Biochemist: Which surface of the target does this antibody Fv cover?

Structural biologist: The target is a DUF6894 domain-containing protein from Brevundimonas. The Fv covers a helical face and the neighbouring strands and loops, where hydrophobic side chains lie among charged ones. The structures and binding effects, however plausible, are computed rather than measured.

Biochemist: I number each chain sequentially, without an antibody numbering scheme.

The target is: MRYFFDTVDPSGARRDGVGVDCPSDNSARRLARKALGEMFSDSPNEGDETYKISVRDNAGATVFAGTLAYRQDLTSF

The starting Fv, our first reference, is: VH: QVQLVQSGAEVKKPGSSVKVSCKASGGDFNYVFTHWVRQAPGQGLEWIGRIRPYYDRTNYNQKFKGRATITADKSTSTAYMELSSLRSEDTAVYYCARITEILGRVLLYWGQGTLVTVSS VL: QIQLTQSPSSLSASVGDRVTITCSASSSISNIYWYQQKPGKAPKAWIYYTDLLASGVPSRFSGSGSGTDYTLTISSLQPEDFATYYCQQYSNGLFTFGGGTKVEIK

Predicted complex (target, then binder):
């Protein structure tokens, strides 16, 4: 079944109009979790960051929503 | 739907250059990497490099450093790969390929390929 | 830069055979990606993230592995599975393909 992966990163939000075919809801959720971590890992940004993925099935129902938030802890001198 | 359409086959002499184009439709050309991969006759796949047009960010296989140049025209959604100082071993089918945002480690969409023949 | 070594480079097998293709990395990697290619056609993405089948890939295909050693297995080879299979890795902005494994009918 085709699933749609809407994303939010520091540059903005994007609605997925293409999608990825996955064999199950669980497979789509697993893919979204991996992709969320990779978006952070690949980011060139150096500040606080928030990444979101929302997964929609073919009927438009949300089957996963996740947020990865990075916050820097600054040490006083 | 993502589609990648490449320029036609080329015959080149040794020492010259070739520039292959890859026009994308569907998806978001500016924010995802477009990759170039070649395959010599009867041989395996060889990654050349990639570009993300928004940041004008490129990465190259070290084998091709100094010879390959990957560029993009955001206004036409077209990526280009230029290979200079051609030799007979550069005879290959050249593919463009594209990732998606969430499948950034896999070449999901491929062009039809462009045969480049280098012969005297 | 990480190198991938596929084994075997080619094999001949009969319909119904179990086929295993290996991909070994020169240093530890997080995941492997597999492609199927038939003559005269562009490669198709086949397996993502070591074990996630692409859409339309039959369940007789499976992927496994970790660290430096990865496999693609076909549990019961079918006529449409005769193709060349490539592994691929990503590290630090760079892609590397294995040399390929040609699966032939015999």
């Amino acid at each position: 079944m085709r699933y749609f992966f809407d994303t939010v990163d520091p540059s903005g939000a994007r609605r997925d109009g293409v999608g990825v075919d996955c064999p199950s809801d669980n497979s789509a959720r697993r893919l979204a979790r991996k992709a969320l971590g990779e978006m952070f890992s690949d980011s060139p940004n150096e500040g606080d960051e928030t990444y979101k993925i929302s997964v929609r099935d073919n009927a438009g129902a949300t089957v996963f929503a996740g947020t990865l938030a990075y916050r820097q802890d600054l040490t006083s001198f | 739907q993502v589609q990648l359409v490449q320029s036609g086959a080329e015959v080149k002499k040794p020492g010259s250059s070739v520039k292959v184009s890859c026009k994308a439709s569907g998806g978001d050309f500016n924010y995802v990497f477009t990759h170039w991969v070649r395959q010599a006759p009867g041989q395996g796949l060889e990654w050349i490099g990639r570009i993300r047009p928004y940041y004008d960010r490129t990465n190259y296989n070290q084998k091709f450093k100094g010879r390959a140049t990957i560029t993009a025209d955001k206004s036409t959604s077209t990526a280009y790969m230029e290979l200079s100082s051609l030799r007979s071993e550069d005879t290959a089918v050249y593919y463009c390929a594209r990732i998606t945002e969430i499948l950034g480690r896999v070449l999901l969409y491929w062009g039809q390929g462009t045969l480049v023949t280098v012969s005297s | 830069q990480i190198q991938l070594t596929q084994s075997p480079s080619s094999l001949s097998a009969s319909v119904g055979d179990r086929v295993t293709i290996t991909c070994s990395a020169s240093s530890s990697i997080s995941n492997i990606y597999w492609y199927q290619q038939k003559p005269g056609k562009a490669p198709k993405a086949w397996i993502y993230y070591t074990d996630l089948l692409a859409s339309g890939v039959p369940s007789r295909f499976s992927g496994s592995g970790s660290g430096t050693d990865y496999t693609l297995t076909i549990s019961s080879l079918q006529p449409e599975d005769f193709a060349t299979y490539y592994c691929q890795q990503y590290s630090n902005g760079l892609f590397t393909f294995g040399g390929g494994t040609k699966v032939e009918i015999k």

Heavy-chain R105, in CDR-H3, lies against target E38 and forms a salt bridge with target D42. Does R105D hurt or help binding?

Structural biologist: It is predicted to hurt badly. No reliable pose emerges, but aspartate would plausibly be repelled by those two acids.

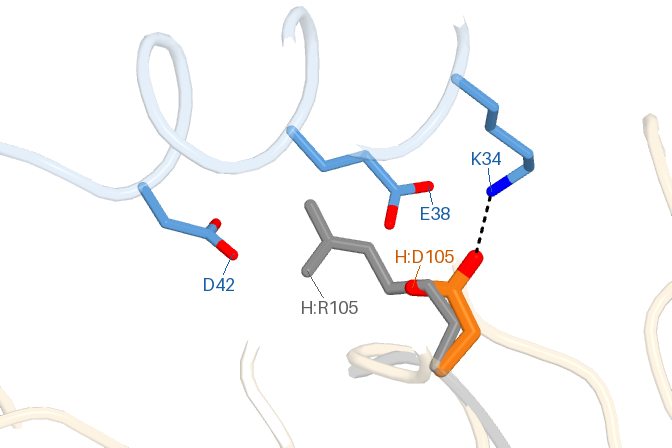
Heavy-chain R105D, with the old side chain gray, the new one orange, and target K34, E38 and D42 blue. The close-ups each come from a single predicted structure, whose polar contacts are dashed; the discussion ignores those that don't recur across predictions.

Biochemist: What is your verdict on heavy-chain R105F, beside the same acids?

Structural biologist: Unfavourable; predicted binding goes down. Phenylalanine touches both but cannot pair with their charges, and a new bridge from heavy-chain R50 to target D42 apparently fails to compensate.

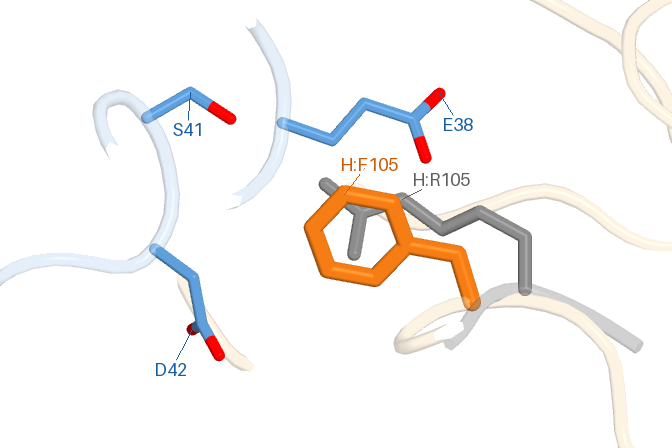
Heavy-chain R105F with target E38, S41 and D42.

Biochemist: Is heavy-chain R105L an upgrade over the reference?

Structural biologist: No, a predicted downgrade. Leucine still rests on target E38 but loses D42, suggesting that bulk cannot replace charge.

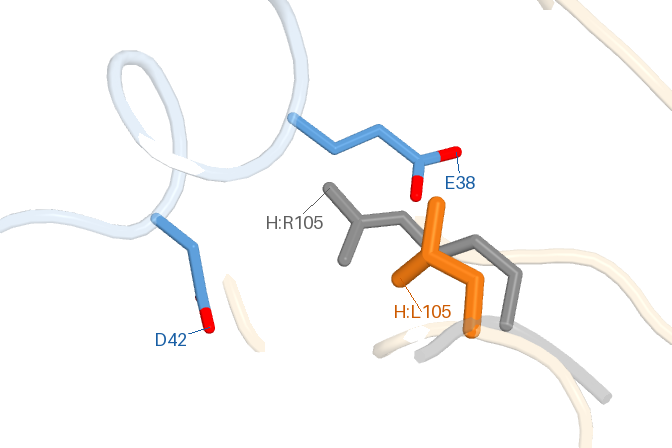
Heavy-chain R105L with target E38 and D42.

Biochemist: Does the polar substitution heavy-chain R105Q help or hurt?

Structural biologist: It hurts predicted binding. Glutamine hydrogen-bonds to target D42, while light-chain Y49 loses its hydrogen bond to target E38. All four replacements remove the positive charge, the likely common cause, so R105 stays.

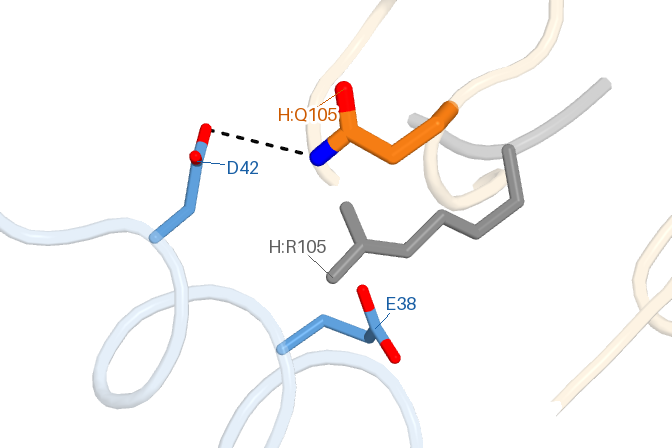
Heavy-chain R105Q with target E38 and D42.

Biochemist: Heavy-chain R52, in CDR-H2, has no consistent target contact. How do you judge R52L?

Structural biologist: Neutral; modelled binding is flat. Leucine finds no lasting partner either, which may be why. The reference is unchanged.

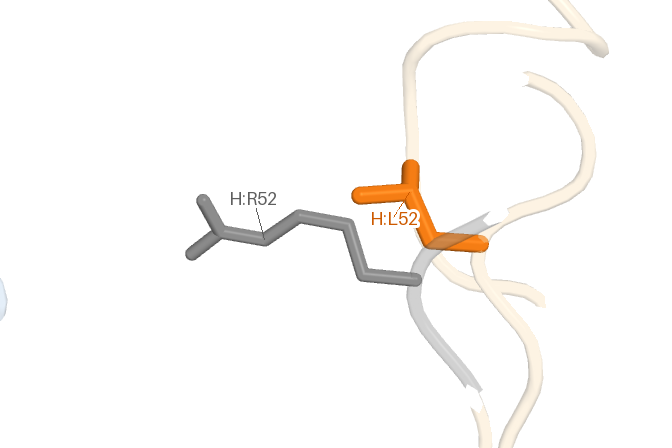
Heavy-chain R52L, with no target residue close enough to draw.

Biochemist: Light-chain Y90, in CDR-L3, just grazes target D42. Is Y90R an upgrade?

Structural biologist: No, it is a computed downgrade. Arginine forms a salt bridge with D42, but the Fv shifts, gaining some contacts and losing others, including heavy-chain I102 against target A35. The rearrangement may cost more than the bridge supplies.

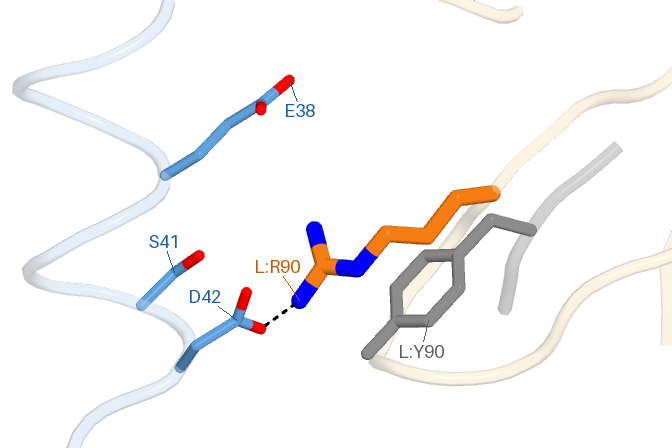
Light-chain Y90R with target E38, S41 and D42.

Biochemist: Light-chain L94, also in CDR-L3, makes no stable contact with the target. Does L94T hurt or help?

Structural biologist: It helps predicted binding, and this design becomes the reference. Threonine has no regular partner either. The pose moves, bringing heavy-chain Y55 onto target P44 while heavy-chain V2 and L103 leave target V18 and L31, respectively. These contacts do not clearly explain the gain.

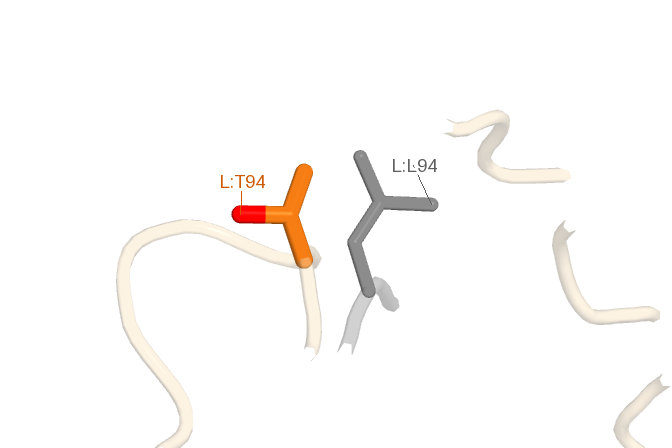
Light-chain L94T, with no target residue close enough to draw.

Biochemist: In this reference, heavy-chain R52 hydrogen-bonds to the backbone of target D42. What is the verdict on R52L now?

Structural biologist: Unfavourable; expected binding falls. Leucine loses that contact, although heavy-chain R105 gains a bridge to target E38. The substitution probably costs more now because R52 has joined the interface.

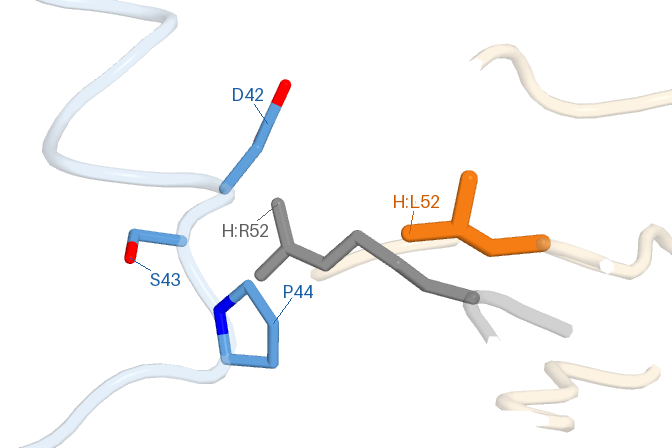
Heavy-chain R52L with target D42, S43 and P44.

Biochemist: Light-chain Y33, in CDR-L1, only brushes target E38. Does Y33R improve on the reference?

Structural biologist: No, it is a large predicted downgrade. Arginine makes a salt bridge with E38, yet the pose shifts. Perhaps the tyrosine ring supports the binding loops, but the contacts alone do not account for the loss.

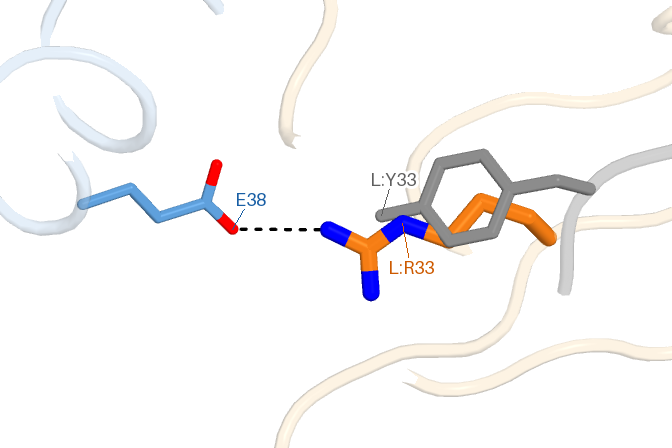
Light-chain Y33R with target E38.

Biochemist: Back at heavy-chain R52, with its bond to the target D42 backbone, does R52K help or hurt?

Structural biologist: Neither, in the predictions, so arginine stays. Lysine scarcely reaches D42, while heavy-chain R57 comes to rest against that residue. Since lysine is tolerated where leucine is not, positive charge may matter more than the hydrogen bond.

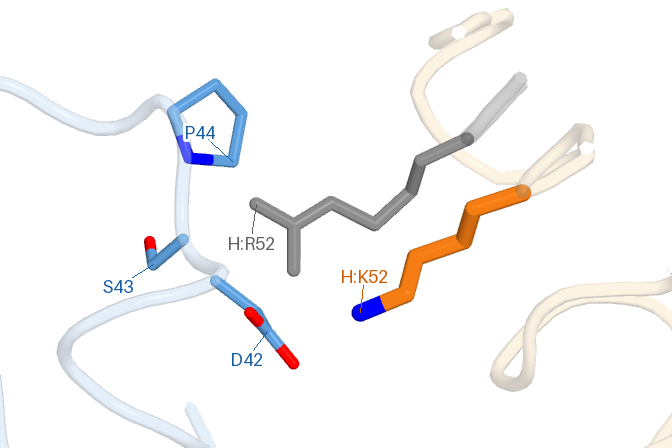
Heavy-chain R52K with target D42, S43 and P44.

Biochemist: Heavy-chain D28, in CDR-H1, lies against target R14 and forms a salt bridge with it. Your verdict on D28K?

Structural biologist: Favourable; predicted binding goes up, and K28 joins the reference. Lysine still touches R14 and hydrogen-bonds to the backbone of target R15. Heavy-chain E101 loses its hydrogen bond to target T7 but also its close approach to target D9. The new bond or reduced repulsion between those acids may outweigh the lost bridge.

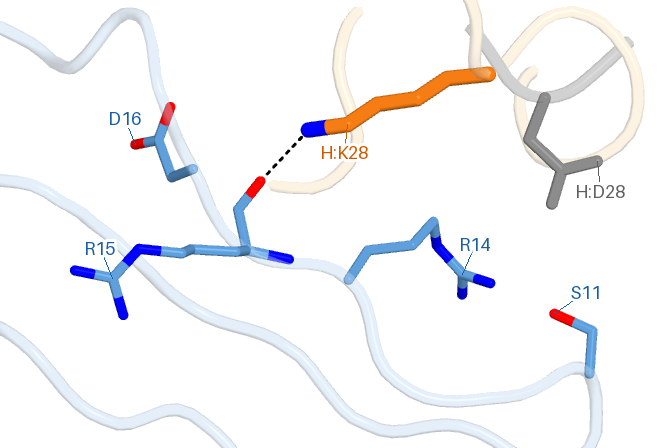
Heavy-chain D28K with target S11, R14, R15 and D16.

Biochemist: Heavy-chain R52 now forms a salt bridge with target D9. Is R52K an upgrade here?

Structural biologist: No, a sideways move in modelled binding, and it is not kept. Lysine merely skims target D42, and heavy-chain K28 loses its bond to target R15. Neither that bond nor the D9 bridge seems decisive alone.

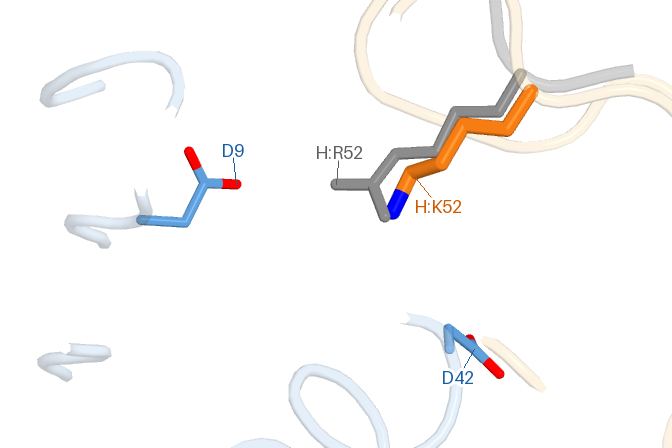
Heavy-chain R52K with target D9 and D42.

Biochemist: Heavy-chain Y31, in CDR-H1, rests on target S11 and R14. Does Y31F hurt or help?

Structural biologist: Neither, as computed. Phenylalanine keeps both contacts, so the ring probably matters more than the hydroxyl. The reference retains tyrosine.

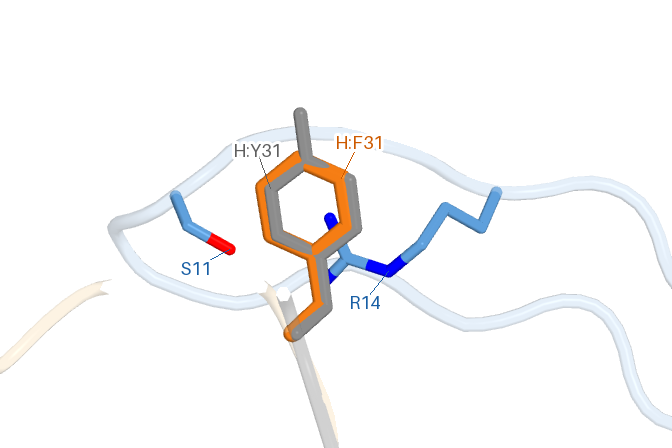
Heavy-chain Y31F with target S11 and R14.

Biochemist: Heavy-chain G104, in CDR-H3, makes only glancing contact with target E38. How do you rate G104R?

Structural biologist: Favourable; predicted binding rises, and this becomes the reference. Arginine lies along target E38, M39 and D42, forming a salt bridge with D42. Heavy-chain R52 and E101 also regain their hydrogen bonds to target D42 and T7. The long, positive side chain likely fills unused space beside the acidic helix.

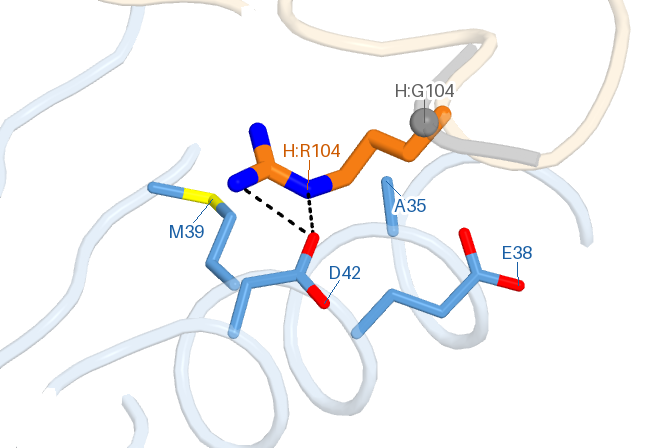
Heavy-chain G104R with target A35, E38, M39 and D42.

Biochemist: Heavy-chain I102, in the same loop, nestles against target F5, L31 and A35. Is I102V an upgrade?

Structural biologist: No, a predicted sideways move, so isoleucine stays. Valine reaches the same hydrophobic residues, which probably makes its smaller size tolerable.

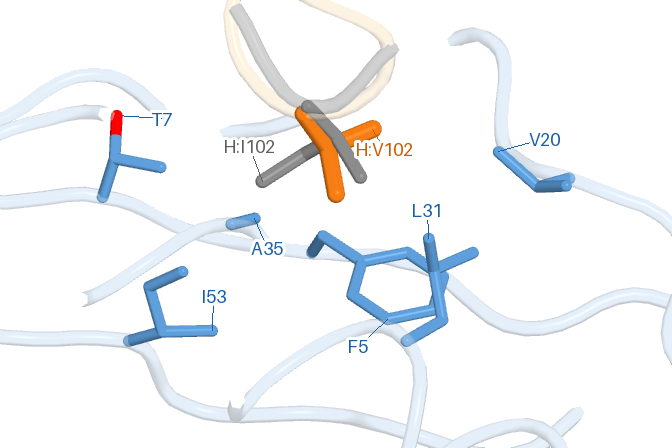
Heavy-chain I102V with target F5, T7, V20, L31, A35 and I53.

Biochemist: Which design is best overall?

Structural biologist: The one combining light-chain L94T with heavy-chain D28K and G104R. Its predicted binding is far better than the start's, and its interface is modelled with confidence.

Its sequence is: VH: QVQLVQSGAEVKKPGSSVKVSCKASGGKFNYVFTHWVRQAPGQGLEWIGRIRPYYDRTNYNQKFKGRATITADKSTSTAYMELSSLRSEDTAVYYCARITEILRRVLLYWGQGTLVTVSS VL: QIQLTQSPSSLSASVGDRVTITCSASSSISNIYWYQQKPGKAPKAWIYYTDLLASGVPSRFSGSGSGTDYTLTISSLQPEDFATYYCQQYSNGTFTFGGGTKVEIK

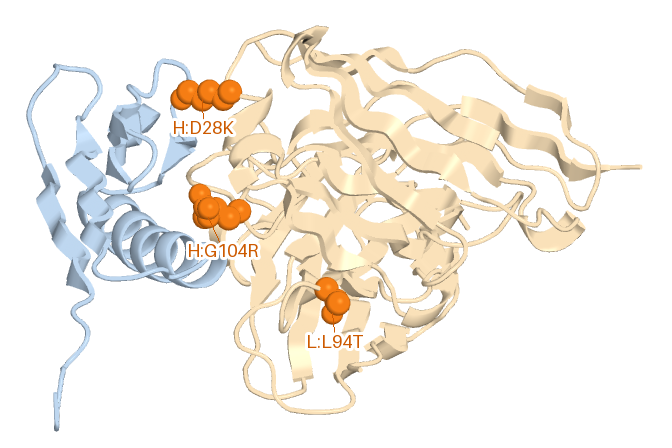
The final complex, with the target pale blue, the binder pale orange, and side chains that differ from the start as orange spheres.

Biochemist: What does this target want from a binder?

Structural biologist: The predictions favour arginines at heavy-chain 104 and 105, facing target E38 and D42. Beside them, aliphatic heavy-chain I102 and L103 cover the patch of target F5, V20, L31 and A35, with valine acceptable at 102. Heavy-chain E101 engages target T7 and R14, light-chain Y49 lies on the helix, and light-chain S55 hydrogen-bonds to target D21, though these three and L103 go unvaried.

Around that core, the predictions favour lysine over aspartate at heavy-chain 28, a positive residue at heavy-chain 52, and threonine over leucine at light-chain 94. Either tyrosine or phenylalanine serves at heavy-chain 31. They disfavour neutral and especially acidic replacements at heavy-chain 105, and arginine in place of light-chain Y33 or Y90, where a new salt bridge comes with a shifted pose and weaker expected binding.